Substitutions in an antibody against an AraC-type domain

The surface in question was a stretch of beta strands, mostly near the N-terminus, with a few neighbouring loops. It belonged to an AraC-type arabinose-binding/dimerisation domain-containing protein from Sphingomonas sp. Ant20, and the binder was an antibody Fv.

Target sequence: MDLQFHHERMNDQFEKWHILGLPFDCAIHHFTGPDQGDPHDHPFNFTSHILAGGYTEEVFSPTGAAALVYRHPGTAHQVRATHIHRIIDLPLGDCWTLILAGPHERETRFWRFSDGIQSRAWHESDWTRHDIISDLAA

Starting antibody: VH: QVQLVESGGGLVKPGGSLRLSCVSSGFTVSRYTMSWVRQAPGGGLEWVANIYTVEGTIYYVDSVKGRFTSSRDNTKNSLFLQLNSLRAEDTGIYYCTRLATPPFNWGQGTLVTVSS VL: DVVLTQSPLSLPVILGQPASISCRSSQSLLLFDGNSYLNWFQQRPGQSPRRLIYKALMRASGVPERFSGSGSGTDFTLEISRVEAEDVGIYYCMQSLLPPYTFGQGTKVEIK

Predicted structure:
């Protein structure tokens, strides 16, 4: 099978090029600006290779504590599916990444921490409130 | 709010040429993958081409490769489809569409008839 | 090329009753992102097609809740929970994973 590409624009600042026909799952991601929405997690574990540019991400613990992390061009890092983040800055302009995806294991969720801990699956309109530790352990 | 309006269809003899236009309003065409789709007289739908956001990146169905050429004019927010070496099997209604990304949108279509 | 086979090809319906159309793909339409890239279109008489469902499960904006999609991989279903007169037309499935994108044969829905 020859290589094929599946292009999807997620929004005005983010698009994906899924590469088909390889013996592994991979995509090219292109960011032209910061994330515009709530922090989110991921549907699989993956390795991100920063091919060009870089980005600053705000990384959240499950209880909402946040830290800033800068991802430099020419580097790679592993991302767990449960890693909650949003991209808040592109200090070197457009960012291009190569994503090497592990098996699909969950749906992407969006998170809010300003009024308790809430999440929703990317396709849902209603938010689920997470009471204390028992909800977070699920 | 999003509108796509096709034009340029008509009656042409086999071997002839036509140039189809698609004028967009309500969004910037250069930011989205756009598609041409045609519908045969019997109702069958066939994807013809994707025009990707990367300049010059255009994929065609094999049956039209080498005969059809698409392009984008960003200053007019428009797409074009040049139809050359037309055959009877190219007869149909041609739609431009934003097929891959919400909000999805189809034009009203323009009829191309290839007949002796 | 991916072949999509719709069943039935002709579907007479009774107003107010449910209706169901199936689409089977010759290849899996499931991508590693967890989505199946199967779409459902409606074409009313004399009109352009309009998208009802994308990514197998998602209603497009403005589509009534009586339309729903289900399935993953190779087997997909479009359901209309209660048929209305305006639902007459031809329904197509379409895969948008692998170029060339391909369509099912169409299912003609008519009121009995």
């Amino acid at each position: 099978m020859d290589l094929q590409f599946h292009h999807e624009r997620m929004n005005d600042q983010f698009e994906k090029w899924h590469i088909l026909g390889l013996p592994f799952d991979c995509a090219i991601h292109h960011f032209t600006g910061p994330d515009q929405g709530d922090p989110h997690d991921h549907p699989f574990n993956f390795t991100s290779h920063i091919l060009a540019g870089g980005y600053t991400e705000e990384v959240f613990s499950p209880t909402g504590a946040a830290a800033l992390v800068y991802r430099h061009p020419g580097t790679a890092h592993q991302v767990r599916a449960t890693h909650i983040h949003r991209i808040i800055d592109l200090p070197l302009g457009d960012c291009w990444t190569l994503i090497l995806a592990g098996p699909h294991e969950r749906e992407t969720r969006f998170w809010r921490f300003s009024d308790g801990i809430q999440s929703r699956a990317w396709h849902e309109s209603d938010w689920t409130r997470h009471d204390i530790i028992s909800d977070l352990a699920a | 709010q999003v509108q796509l309006v096709e034009s340029g269809g008509g009656l042409v003899k086999p071997g002839g040429s036509l140039r189809l236009s698609c004028v967009s309003s309500g969004f910037t065409v250069s930011r989205y993958t756009m598609s041409w789709v045609r519908q045969a007289p019997g109702g069958g739908l066939e994807w013809v081409a994707n025009i990707y956001t990367v300049e010059g990146t255009i994929y065609y169905v094999d049956s039209v490769k080498g005969r059809f050429t698409s392009s984008r004019d960003n200053t007019k927010n428009s797409l074009f489809l040049q139809l050359n070496s037309l055959r009877a099997e190219d007869t149909g209604i041609y739609y431009c569409t934003r097929l891959a990304t919400p909000p999805f949108n189809w034009g009203q279509g323009t009829l191309v008839t290839v007949s002796s | 090329d991916v072949v999509l086979t719709q069943s039935p090809l002709s579907l007479p319906v009774i107003l107010g009753q449910p209706a169901s159309i199936s689409c089977r793909s010759s290849q899996s339409l499931l991508l590693f992102d967890g989505n199946s890239y199967l779409n459902w279109f409606q074409q009313r008489p004399g009109q352009s097609p309009r998208r009802l469902i994308y990514k197998a499960l998602m209603r497009a904006s403005g589509v009534p809740e009586r339309f729903s999609g289900s399935g993953s991989g190779t087997d997909f279903t479009l359901e209309i929970s209660r048929v209305e007169a305006e639902d007459v037309g031809i329904y197509y499935c379409m895969q948008s994973l692998l170029p060339p994108y391909t369509f099912g044969q169409g299912t003609k829905v008519e009121i009995k």

All structures and binding effects here were computed, and only experiments could confirm them. Each trial was compared with the parent, the best design up to that point. Antibody residues are labelled heavy or light and numbered sequentially along each chain, rather than by an antibody scheme.

Trial 1 introduced light G34L/P99G into CDR-L1 and CDR-L3 of the starting antibody, which had no reliable placement on the target. The mutations were predicted to compromise affinity and were dropped. The placement remained uncertain, so contacts offered no explanation.

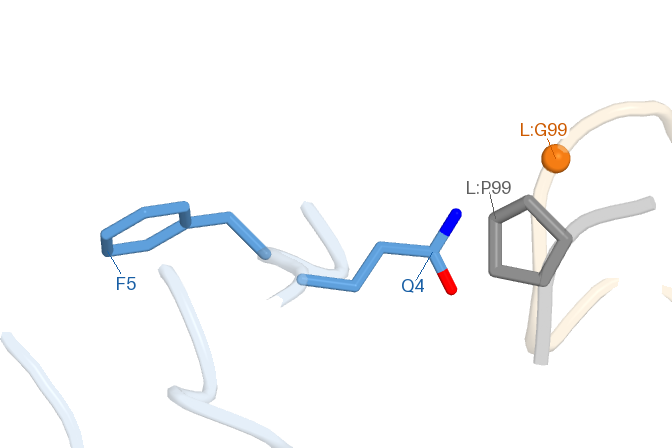
Light P99G near target Q4 and F5, with the old side chain gray, the new one orange and target residues blue. Here and below, any dashes link polar atoms that lie close in one sampled model; the text goes by what most predictions agree on, which may be fewer bonds.

Trial 2 combined heavy T53N in CDR-H2 with light L31W in CDR-L1, again with no dependable contacts beforehand. This variant was expected to bind worse and was discarded. It also lacked a well-defined pose.

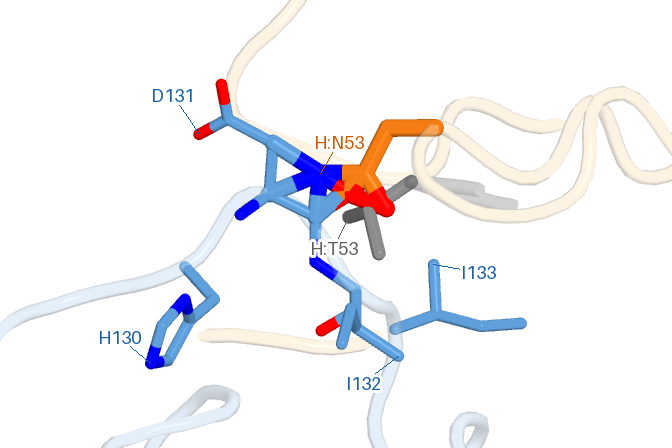
Heavy T53N with target H130, D131, I132 and I133, the old binder overlaid on the new pose.

Trial 3 made heavy T101S and light P99Y, one in each CDR3 of the still unplaced antibody. The prediction was improved binding, and this design became the parent. A clear pose emerged, with light Y99 forming a backbone hydrogen bond to target Q4 and heavy S101 grazing target E8 and R9. Removing proline may have freed the backbone to bond, but glycine there had not sufficed in trial 1, and neither substitution was tested alone.

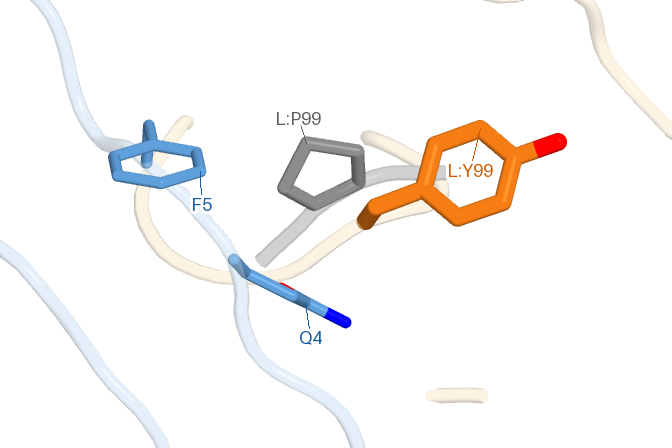
Light P99Y beside target Q4 and F5.

Trial 4 paired heavy Y32H with light F32G. The tyrosine had rested on target R9, and the phenylalanine among target H18, D25, C26, F44 and A101. The pair greatly weakened modelled binding and was rejected. The pose became unreliable, plausibly because glycine left that broad patch uncovered.

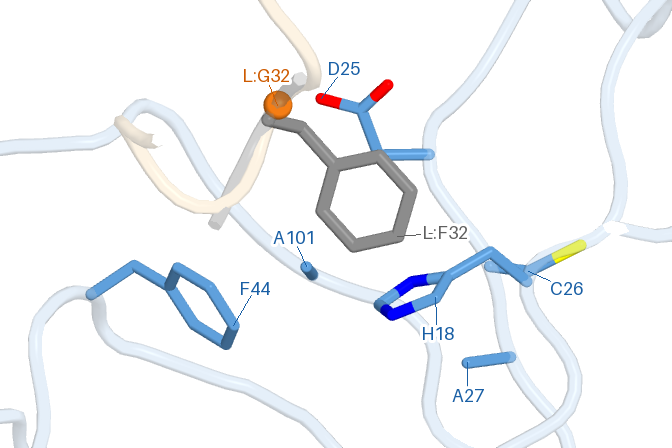
Light F32G with target H18, D25, C26, F44 and A101.

Trial 5 tested heavy S101Y and light F32L, replacing the serine near target E8 and R9 and the same phenylalanine. These mutations severely compromised predicted affinity, so the parent stayed. Again no clear pose formed. Leucine may have been a poor substitute for a flat ring, or tyrosine too bulky for the serine's place.

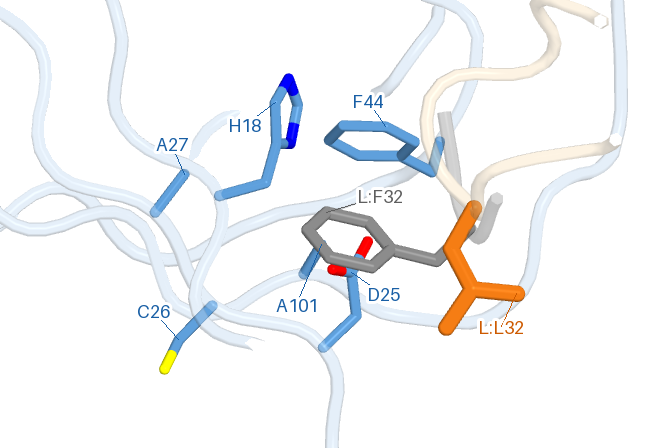
Light F32L with target H18, D25, C26, F44 and A101.

Trial 6 made heavy L99E/P103G at two CDR-H3 positions without persistent target contacts. The variant was predicted to bind far better and became the parent. Heavy E99 only brushed target H7 and R9, and heavy G103 made no lasting contact. Between them, however, heavy A100 now lay against target R9, while heavy S101 gained a hydrogen bond to target E8 and a backbone-to-backbone bond with target R9. Light L97 lost its packing on target L20. The likely benefit was indirect, through a loop better shaped to meet the target strand.

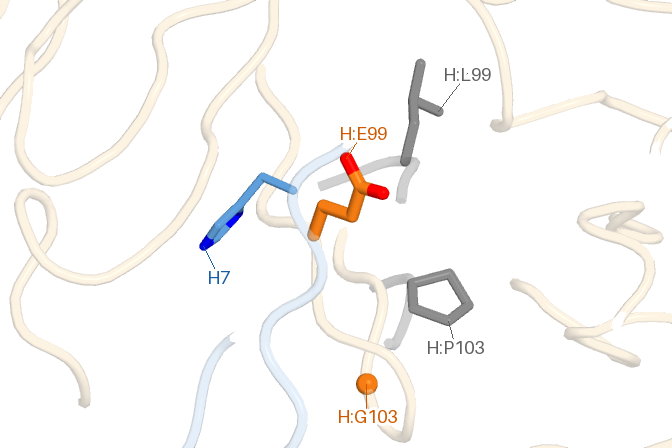
Heavy L99E/P103G near target H7, the old binder overlaid on the new pose.

Trial 7 introduced light L97V/Y99S. The leucine had packed against target H6, and the tyrosine had made the backbone bond to target Q4. Modelling indicated greatly impaired binding, and the pair was dropped. Valine only skimmed target F5, H6 and L20, and serine held no stable contact. These losses apparently outweighed new contacts from heavy T53 to target E15 and from light L31 to target H6.

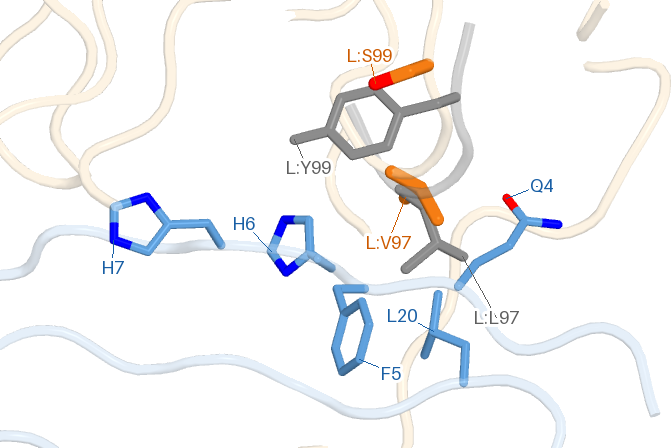
Light L97V/Y99S with target Q4, F5, H6, H7 and L20.

Trial 8 combined heavy T33N, at a hydrogen bond to target H7, with light L98M, at a loose contact with target M1, Q4 and L20. They left predicted binding about unchanged and were not kept. Asparagine preserved the bond and added packing on that histidine, while methionine grazed target Q4. Either small polar residue seemed to suit heavy 33.

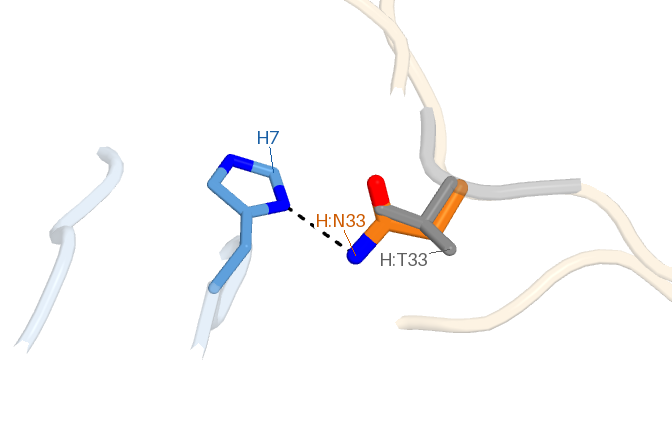
Heavy T33N beside target H7.

Trial 9 made heavy R31F and light D33E. The arginine had a backbone bond to target R9, and the aspartate lay near the like-charged target E8. The mutations largely spared computed affinity, and the parent stood. The backbone bond survived. Glutamate reached target F44 and made a backbone bond with target H104, but the charge conflict persisted and heavy A100 lost its packing on target R9, perhaps cancelling the gains.

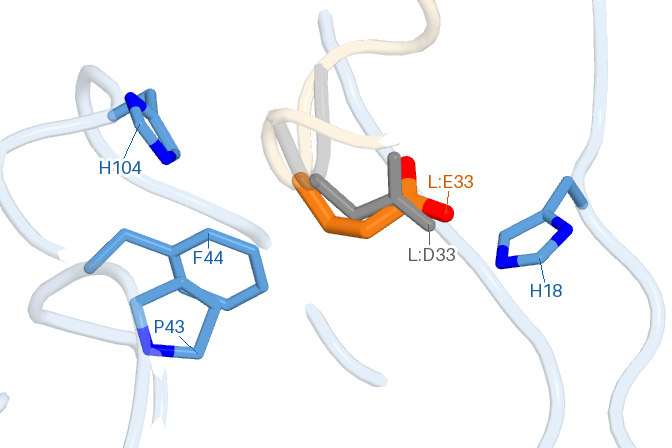
Light D33E with target H18, P43, F44 and H104.

Trial 10 tested light S96N/Y99T, at positions making backbone bonds to target H6 and Q4, respectively. The variant was expected to bind about equally and was not adopted. Both bonds remained, though heavy Y52 lost its packing on target H7. Light 99 therefore did not appear to need a ring.

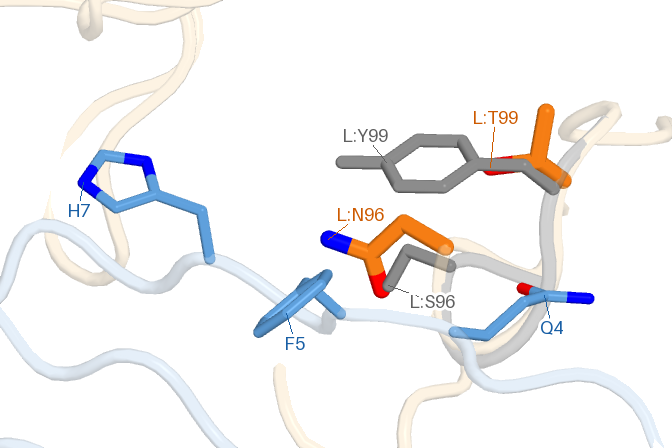
Light S96N/Y99T with target Q4, F5 and H7.

Trial 11 paired heavy T53L with light F32T. The threonine had lightly touched target H7, E15 and W17, and the phenylalanine had covered the patch around target F44. The calculation gave sharply impaired binding, and both were discarded. Heavy L53 made no lasting contact, and heavy S101 no longer packed on target E8. Light T32 engaged only target D25, where a new hydrogen bond probably could not replace the ring's broad packing.

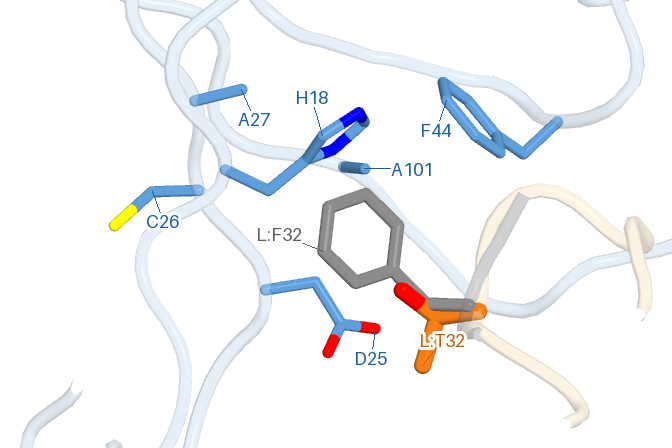
Light F32T with target H18, D25, C26, F44 and A101.

Trial 12 introduced light Y37S/L98N. The tyrosine had lain against target H6 and E8, hydrogen bonding to the latter, while the leucine had skirted target M1, Q4 and L20. The pair weakened predicted binding and was dropped. Serine scarcely reached target H6, asparagine grazed target Q4, and light Y99 lost its backbone bond. New contacts elsewhere with target H104 and W122 apparently did not compensate.

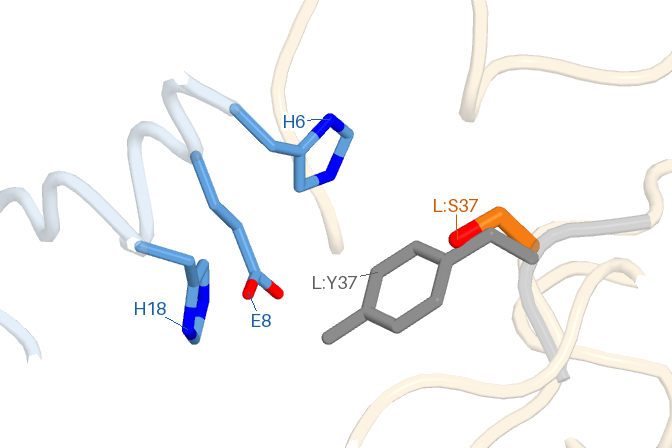
Light Y37S with target H6, E8 and H18.

Trial 13 made heavy Y32D and light L98F. The tyrosine had packed on target R9 and hydrogen bonded to target D12, whereas the leucine had only glancing contacts. The mutations badly compromised modelled affinity, and the parent remained. Phenylalanine settled on target L20, but the pose shifted, aspartate made no stable contact, and CDR-H3 lost contacts with target E8 and R9. The tyrosine may have helped hold that region in place.

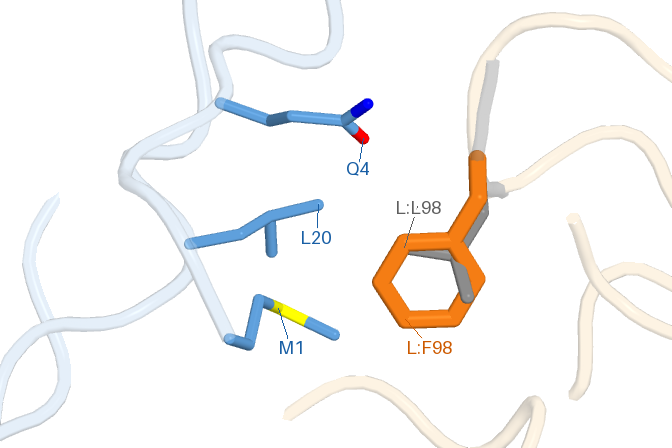
Light L98F with target M1, Q4 and L20.

Trial 14 tested light D33F/L97S, replacing the acid near target E8 and the leucine on target H6. This variant was predicted to bind far worse and was rejected. Light F33 packed against target H18, A27, F44 and A101, but light L31 came off target H18, light F32 off target F44, and heavy S101 lost its packing on target E8. Light S97 made only faint contacts. The new ring may have competed with its neighbours while serine gave up useful bulk.

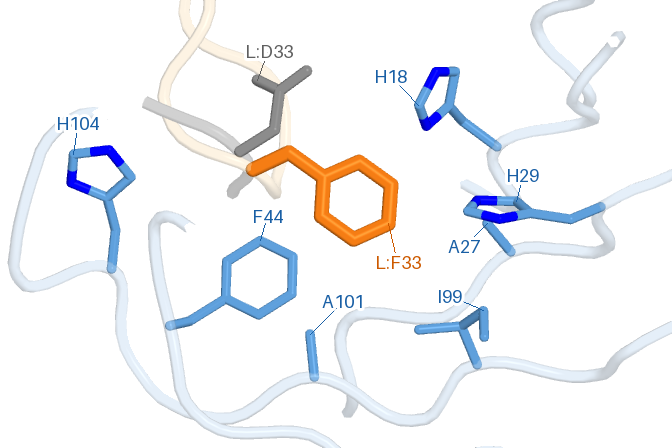
Light D33F with target H18, A27, F44, A101 and nearby residues.

Trial 15 introduced light F32Y/G34Y, at the ring covering the target F44 patch and a glycine just reaching target H104. They left computed binding essentially unchanged and were not retained. Light Y32 kept most of the packing and hydrogen bonded to target H18, suggesting that either ring suited this patch. Packing gained on target H104 and Q4 was perhaps offset by losses on target E8 and H6.

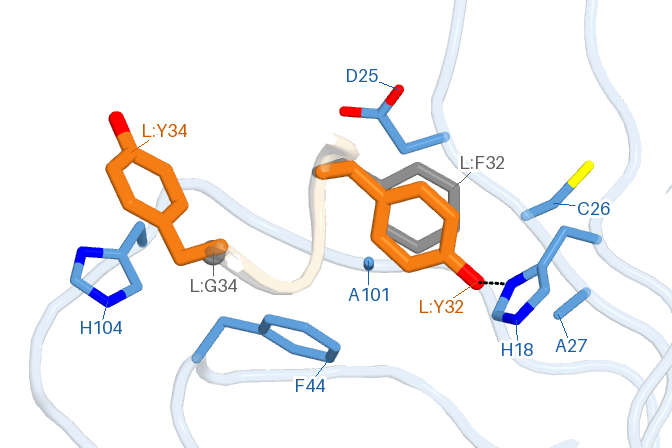
Light F32Y/G34Y with target H18, D25, F44, A101 and H104.

Trial 16 made heavy R31T/S101T. Both old residues had backbone bonds to target R9, and the serine also packed against and bonded to target E8. The prediction was improved binding, making this the parent. Those contacts persisted, heavy T101 added packing on target M10, and heavy T53 gained a hydrogen bond to target E15. The extra methyl group at heavy 101 may have helped, although the two substitutions were not separated.

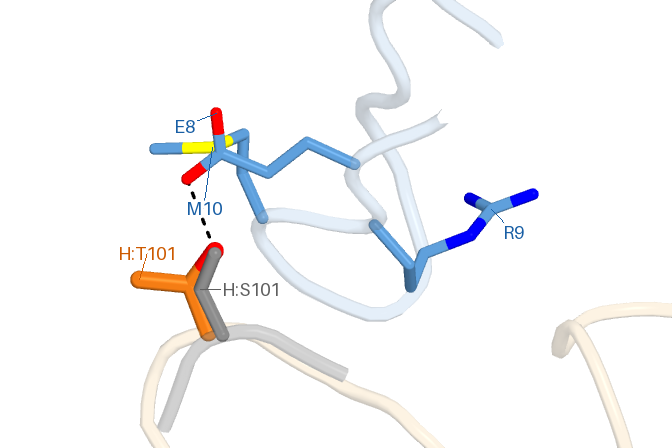
Heavy S101T with target E8, R9 and M10.

Trial 17 tested light F32R/L97A. The phenylalanine had occupied its usual patch, and the leucine had rested on target H6 and L20. The mutations strongly compromised predicted affinity and were dropped. Arginine packed only on target F24 and D25, and alanine hardly reached the leucine's partners, so lost nonpolar packing was the likely cause.

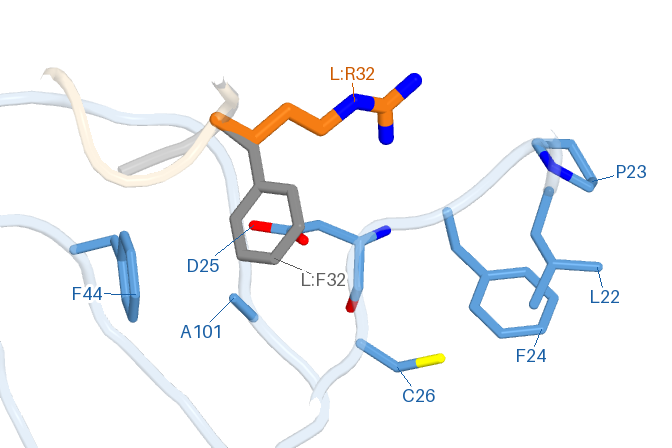
Light F32R with target F24, D25, C26, F44 and A101.

The best design came from trial 16 and was predicted to bind far better than the start, with a confidently modelled interface. It carried heavy R31T/L99E/P103G and light P99Y, heavy 101 having returned to its original threonine.

Final antibody: VH: QVQLVESGGGLVKPGGSLRLSCVSSGFTVSTYTMSWVRQAPGGGLEWVANIYTVEGTIYYVDSVKGRFTSSRDNTKNSLFLQLNSLRAEDTGIYYCTREATPGFNWGQGTLVTVSS VL: DVVLTQSPLSLPVILGQPASISCRSSQSLLLFDGNSYLNWFQQRPGQSPRRLIYKALMRASGVPERFSGSGSGTDFTLEISRVEAEDVGIYYCMQSLLYPYTFGQGTKVEIK

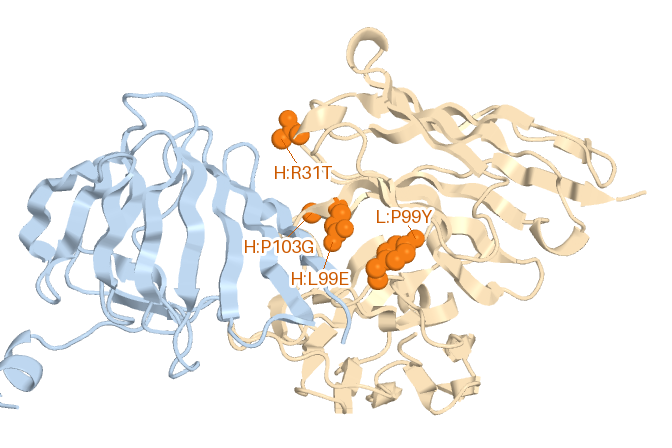
The final complex, with the target pale blue, the binder pale orange and side chains that differ from the start as orange spheres.

Overall, the predictions favored a binder that followed the target strand from Q4 to M10 with hydrogen bonds, including backbone bonds at light 96 and 99 and heavy 31 and 101. The first three positions accepted several side chains, while heavy 101 suited a small hydroxyl residue in a loop carrying heavy E99 and G103 together. Around these bonds, the favored designs had phenylalanine or tyrosine at light 32 over target H18 and F44, leucine at light 97 on target H6 and L20, tyrosine at heavy 32 for target R9 and D12, and tyrosine at light 37 for target E8. In the final model, light K55 also formed a salt bridge with target E8, and heavy Y52 packed on target F5, H7 and W17, though neither position was varied. The predictions argued against removing the light 32 ring, shortening light 97, replacing heavy Y32 or light Y37, and crowding in another ring at light 33. Each of these preferences was inferred from substitutions made in pairs.